Student: The target is a DUF4189 domain-containing protein from Cyanobacteriota: MFLSRFLTHWTSHFIFLGIFPLLSSGPVLAQNYFGAISYSPKTGTYGYSYDYSNQQAAINIAQNQCNQRSNGTGDCESLVWFSNACGSLAVASNGSYGSGWGENPDLAEYYAIDTCSDYGGYDCAVLETVCTSGTSF

The starting nanobody, numbered sequentially like the target, is: QVQLVESGGGLVQAGGSLRLSCAASGIIFRRYMMGWYRQAPGKERELVAGIAIIDGSTYYADSVKGRFTISRDNAKNTVYLQMNSLKPEDTAVYYCAAIDRSSSIEDYWGQGTQVTVSS

Here is the predicted structure of the unmutated complex.
Amino acid sequence: MFLSRFLTHWTSHFIFLGIFPLLSSGPVLAQNYFGAISYSPKTGTYGYSYDYSNQQAAINIAQNQCNQRSNGTGDCESLVWFSNACGSLAVASNGSYGSGWGENPDLAEYYAIDTCSDYGGYDCAVLETVCTSGTSF
Amino acid sequence: QVQLVESGGGLVQAGGSLRLSCAASGIIFRRYMMGWYRQAPGKERELVAGIAIIDGSTYYADSVKGRFTISRDNAKNTVYLQMNSLKPEDTAVYYCAAIDRSSSIEDYWGQGTQVTVSS
């Protein structure tokens, strides 16, 4: 069952005002864990995040990390976010790159390499793969 | 330019069947999860069924398991929702959605098709 980003992506826009009953003081209920990847094509540096409590926080942290590592080139792109899943970044020596996400590392890497190859990379290789908690692989 | 075009909605009596189609253009089909969502008046939009285009794996909401079947035709860039044994509570606008596996930025929605099940 793929309950990952597919379900989380469509339901994450609803804000539940924090009315979880105090009676749920048992084990921590399952929650969505968010991650993201950002990339600077000019510098080849990147940022990533995982296990944040919401999508925007994960995206912002990855973007900020990329901006810091690229030392102000201004070209960091937010490529992918994922929840209870994995994200991946692939690059090629000719500067082609791609990202992807999937329920396990192999799927995320497949889509990243496939996208990198479509942009003209023939030696695409995974540069980074990040998974959040809450995955079932 | 990406487009998702739904068809096949309409009025049907309870116990009947409909087949919805969603034709996608402007995408690399294998990179998507495709799904059907529905929204009845006064209710939240809910995921009904989904399919990962790369390997054909499927998901169904509990309320439709055994009655609805999602399928794909890769040659036509189209997904189908076969809806059998329809009930009045299946009445809703049905939306096709495409979720990009290679980017977070390019999710797409169709305009919706009405399904009405009369008793």

Tutor: The structures here are computed rather than measured, so every effect on binding is a prediction.

Student: The binder's framework residue Tyr59, taken here as part of CDR2, rests against target Phe2. Does Tyr59→Pro reduce affinity?

Tutor: Yes, predicted affinity drops sharply, and no reliable complex emerges. Proline removes the aromatic ring and restricts the backbone, and either could matter. The starting design remains the incumbent.

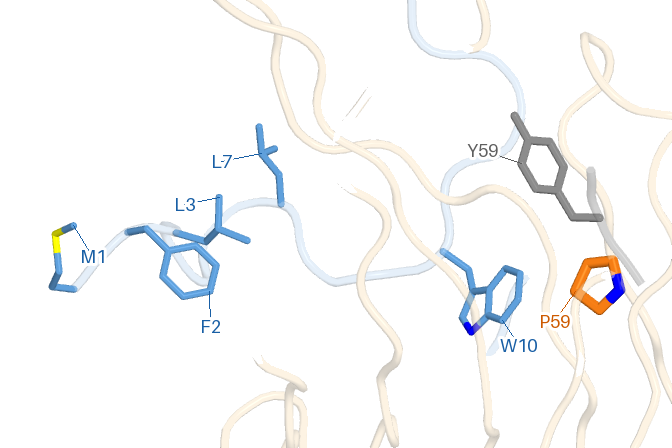
Tyr59→Pro, with the old side chain gray, the new one orange, and target residues including Phe2, Leu3 and Leu7 blue. Here and below, any dashes link polar atoms that lie close in one sampled model; the text follows the consensus of the predictions, so the two can differ.

Student: Asp100 in CDR3 hydrogen-bonds through its backbone to target Arg5 and Trp101. Does Asp100→Tyr strengthen, weaken or preserve binding?

Tutor: It weakens it greatly, by this estimate, leaving the binder's placement uncertain. Since those bonds use the backbone, the aspartate side chain may help by shaping the loop.

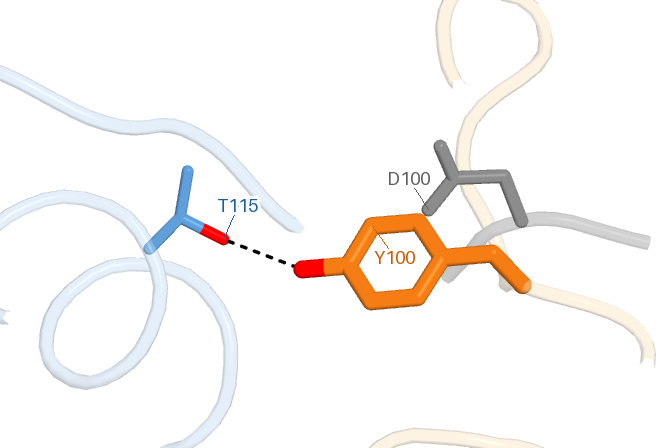
Asp100→Tyr, shown with target Thr115.

Student: Back at the contact with target Phe2, would the binder do better or worse after Tyr59→Arg?

Tutor: Worse, the prediction says, with no dependable pose. Arginine costs less than proline, but both losses suggest that this hydrophobic stretch of the target prefers an aromatic partner.

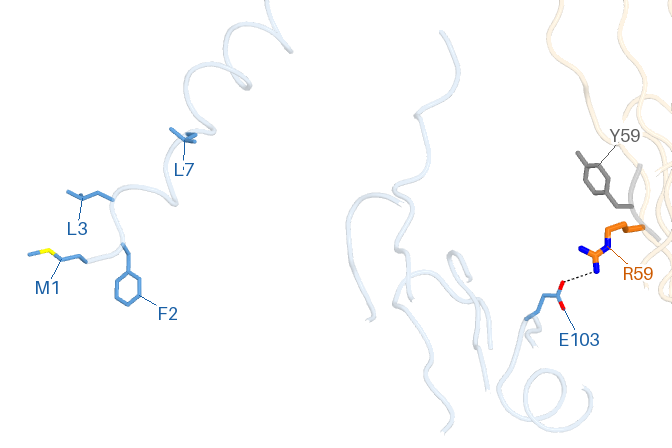
Tyr59→Arg, with target Phe2, Leu3, Leu7 and Glu103.

Student: Met33 in CDR1 lies against target Phe6 and Trp101, while Ile105 in CDR3 only grazes target Ser78. Would Met33→Trp with Ile105→Tyr make the binder better?

Tutor: Probably, yes: predicted binding improves, and this design becomes the incumbent. Trp33 keeps target Phe6 but loses Trp101. Tyr105 hydrogen-bonds to target Ser78 and packs against it, Leu79 and Trp81. That wider reach could explain the gain, but the substitutions arrive together, so neither can take the credit.

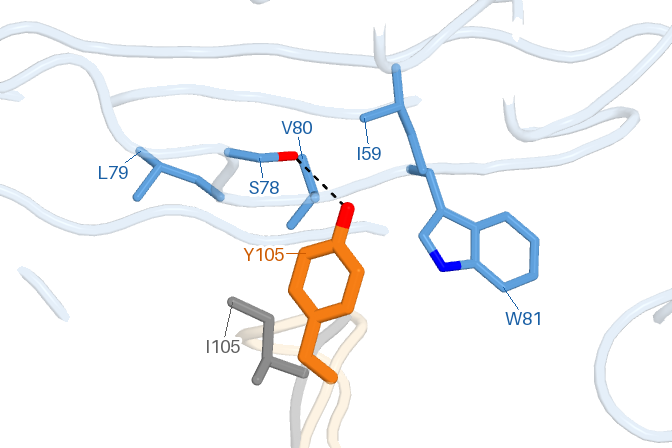
Ile105→Tyr, with target Ser78, Leu79, Val80 and Trp81.

Student: Trp33 now touches target Phe6. Arg101 in CDR3 contacts target Phe6, Trp101 and Tyr111, bonds to the Trp101 backbone, and forms a salt bridge with target Glu103. Is Trp33→Arg with Arg101→Phe a gain or a loss?

Tutor: Seemingly a large loss in modelled binding, with no convincing complex. Placing a charge beside target Phe6 and removing the salt bridge could both hurt, and this design cannot separate them.

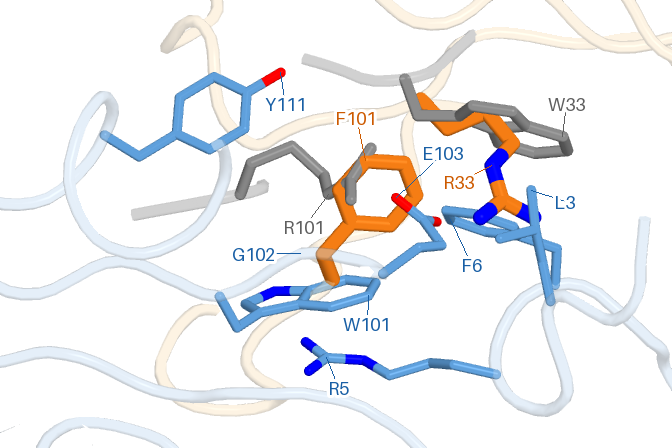
Trp33→Arg and Arg101→Phe laid onto the earlier pose, with target Phe6, Trp101, Glu103 and Tyr111.

Student: Arg31 in CDR1 forms salt bridges with target Asp114 and Asp118 and leans on target Thr115. Is Arg31→Tyr predicted to improve on the incumbent?

Tutor: No, it is a big step backward, and the binder finds no settled position. Neutral tyrosine cannot replace the charge pairing with two aspartates on one face of a helix, which likely explains the loss.

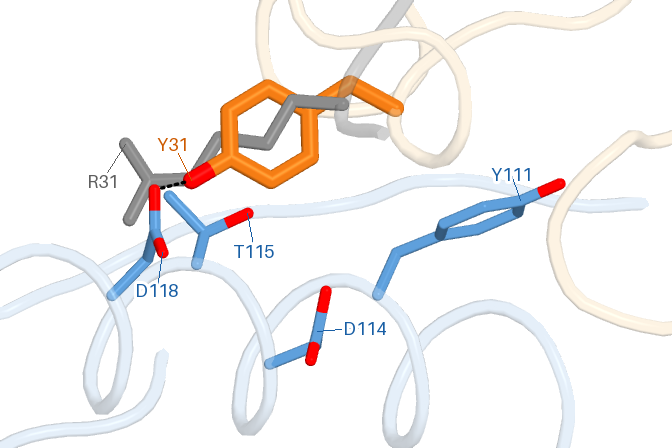
Arg31→Tyr, with target Tyr111, Asp114, Thr115 and Asp118.

Student: Ser103 in CDR3 only brushes target Arg5, Leu79, Val80 and Trp101. Does Ser103→Tyr reduce affinity?

Tutor: No, predicted affinity increases, and the substitution is kept. Tyr103 packs against target Leu79 and Thr115, and binder Ser102 gains a hydrogen bond to that threonine. The ring probably fills space between strand and helix that serine leaves empty. The gain comes even though binder Tyr105 loses its contacts with target Ser78 and Trp81.

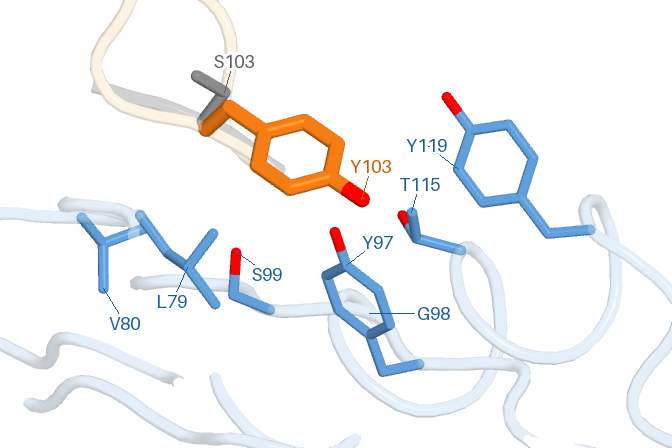
Ser103→Tyr, with target Leu79, Val80, Ser99, Thr115 and Tyr119.

Student: Ala52 in CDR2 has no consistent contact with the target. What is your best estimate for Ala52→Ile: stronger, weaker or preserved binding?

Tutor: Stronger, by the computed estimate, so Ile52 joins the incumbent. It reaches target Leu107, and binder Arg31 regains a hydrogen bond to the backbone of target Asp114. The longer hydrophobic side chain plausibly closes a gap beside the helix.

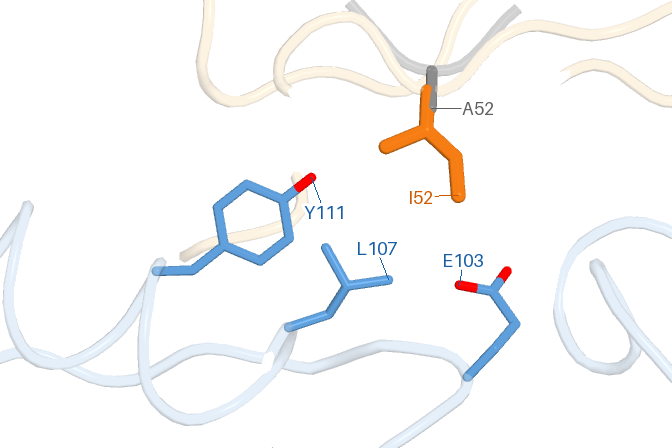
Ala52→Ile, with target Glu103, Leu107 and Tyr111.

Student: Binder Tyr103 sits against target Leu79 and Thr115. Would binding be better or worse after Tyr103→Arg?

Tutor: Much worse, as modelled. Arg103 only skims the target, and binder Ser102 loses its bond to target Thr115. Length alone seems insufficient: this site apparently suits a ring better than either a small polar group or a flexible charged one.

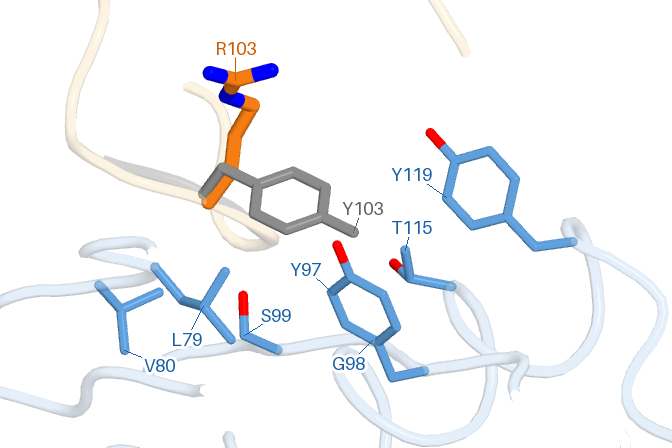
Tyr103→Arg, with target Leu79, Val80, Ser99 and Thr115.

Student: In the incumbent, Trp33 contacts target Leu3 and Phe6. Would Trp33→Met, restoring the original residue, make the binder better?

Tutor: Probably, yes; the prediction improves, and methionine is carried forward. Met33 touches target Phe6, Trp10 and Trp101, perhaps because a flexible chain fits among those rings more easily than rigid tryptophan. This hints that Ile105→Tyr drives the earlier paired gain, although the surrounding design has changed since.

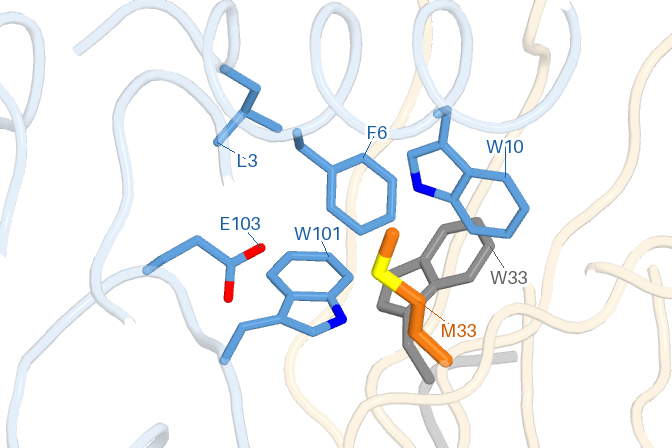
Trp33→Met, with target Leu3, Phe6, Trp10 and Trp101.

Student: Binder Arg101 still packs against target Trp101 and Tyr111, bonds to the Trp101 backbone and pairs with target Glu103. Is Arg101→Val a gain or a loss?

Tutor: A heavy predicted loss, without a trustworthy pose. Short, uncharged valine presumably supplies neither the reach along the aromatic rings nor the salt bridge.

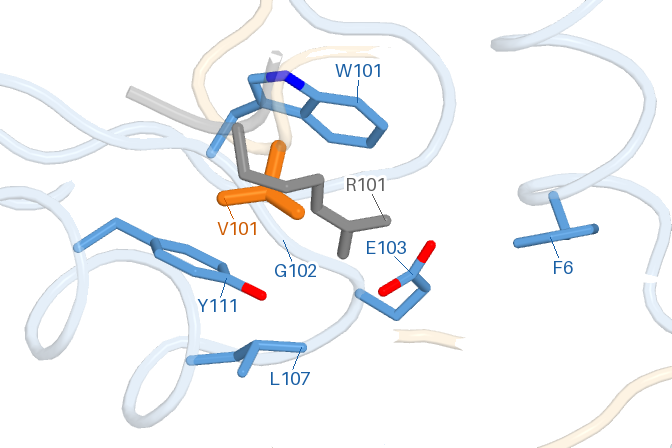
Arg101→Val laid onto the earlier pose, with target Trp101, Glu103 and Tyr111.

Student: Starting from those same arginine contacts, is Arg101→Met predicted to improve on the incumbent?

Tutor: No, it is a large step backward. Met101 keeps the backbone-to-backbone bond with target Trp101 and packs against target Trp101, Leu107 and Tyr111. However, the salt bridge and the second bond to that backbone disappear, suggesting that packing cannot make up for arginine's charged tip.

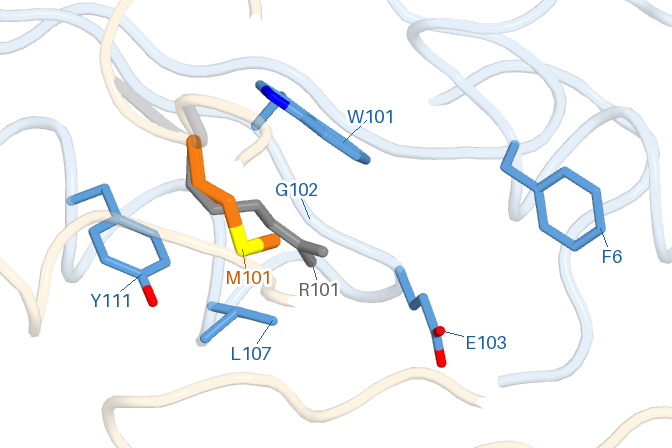
Arg101→Met, with target Trp101, Glu103, Leu107 and Tyr111.

Student: Ser104 in CDR3 pairs backbones with target Leu79, nestles against target Val80 and Trp81, and hydrogen-bonds to the latter's backbone. Does Ser104→Asp reduce affinity?

Tutor: Yes, expected affinity falls steeply. The binder shifts, Asp104 meets target Tyr119 instead, and binder Met33 and Arg101 each lose a contact with target Trp101. A carboxylate probably fits poorly where serine's small hydroxyl bonds to the strand.

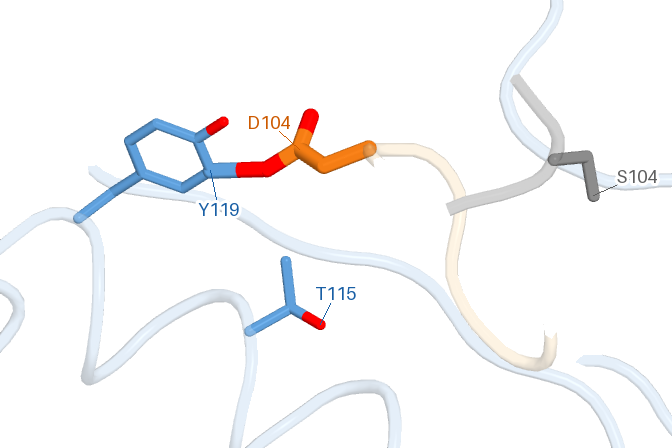
Ser104→Asp, with the old binder laid onto the new pose beside target Thr115 and Tyr119.

Student: Ile51 in CDR2 makes only glancing contact with target Phe6, while Ser104 holds that strand. Does Ile51→Leu with Ser104→Arg strengthen, weaken or preserve binding?

Tutor: It weakens it greatly, by this prediction. The pose moves, Leu51 makes no lasting contact, and Arg104 merely grazes target Tyr119. The resemblance to the aspartate design points toward losing serine as the cause, though Leu51 may contribute.

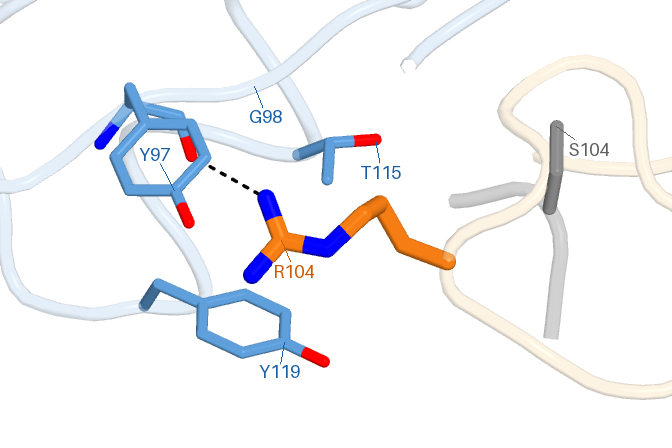
Ser104→Arg, with the old binder laid onto the new pose beside target Tyr97, Gly98, Thr115 and Tyr119.

Student: Binder Arg101 spans target Trp101, Tyr111 and Glu103. Would binding be better or worse after Arg101→Tyr?

Tutor: Far worse, in the prediction, and no clear binding arrangement appears. Tyrosine offers a ring and a hydroxyl, but like phenylalanine, valine and methionine it lacks the positive charge this site seems to need.

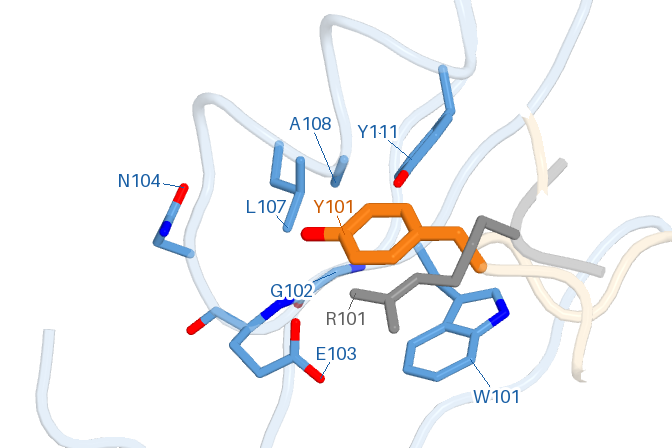
Arg101→Tyr laid onto the earlier pose, with target Trp101, Glu103, Leu107 and Tyr111.

Student: The incumbent's Asp100 bonds through its backbone to target Trp101. Would Asp100→Ser make the binder better?

Tutor: Probably not; predicted binding looks worse. The binder repositions, and Ser100 hardly reaches target Trp101. Some new contacts form, but binder Arg30 loses its salt bridge to target Asp118, and binder Met33 and Ile54 lose some packing. As with tyrosine here, a disturbed loop shape is plausible, though the contacts do not reveal what the aspartate side chain does.

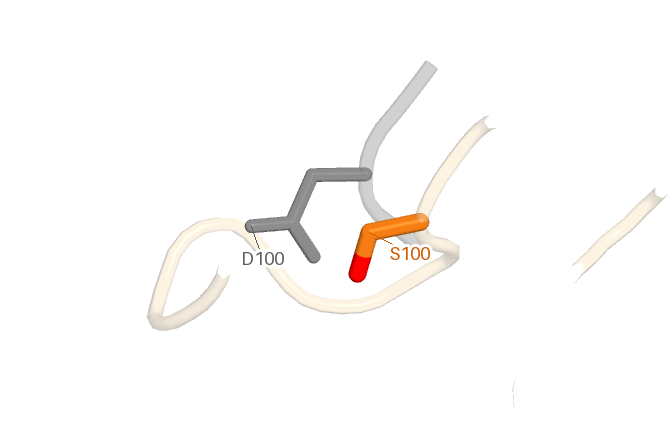
Asp100→Ser, with no target residue close enough to be drawn.

Student: Which design is best overall?

Tutor: The one carrying Ala52→Ile, Ser103→Tyr and Ile105→Tyr, with Met33 restored: QVQLVESGGGLVQAGGSLRLSCAASGIIFRRYMMGWYRQAPGKERELVAGIIIIDGSTYYADSVKGRFTISRDNAKNTVYLQMNSLKPEDTAVYYCAAIDRSYSYEDYWGQGTQVTVSS

It is predicted to bind far better than the start, with a confidently modelled interface. Ile52 and Tyr105 are not among its steady contacts, however, so their roles are less certain than that of Tyr103.

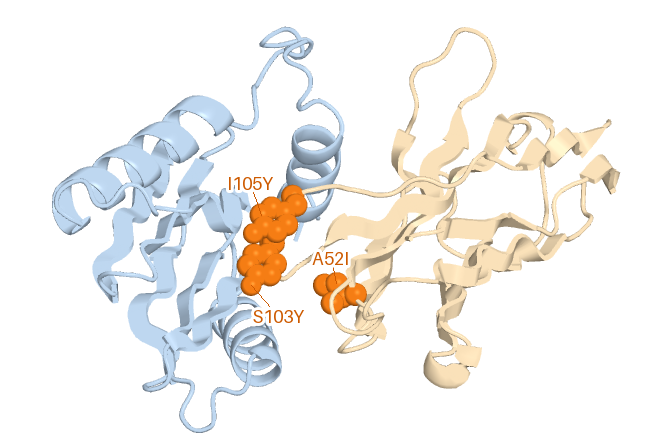
The whole complex, with the target pale blue, the binder pale orange, and Ile52, Tyr103 and Tyr105 as orange spheres.

Student: What does this target want from a binder?

Tutor: The predictions favor arginines at binder positions 30 and 31 facing target Asp114 and Asp118, and at 101 facing target Glu103. They favor a CDR3 that hydrogen-bonds along the target's strands, with Asp100 retained, small serines at 102 and 104, and an aromatic ring at 103. Around these, they favor flexible Met33 among the target's aromatic rings, Tyr59 against its hydrophobic N-terminal stretch, isoleucine at 52 and, more tentatively, tyrosine at 105. They disfavor removing the charge at 31 or 101, adding charge at 59, 103 or 104, proline at 59, and bulky tryptophan at 33.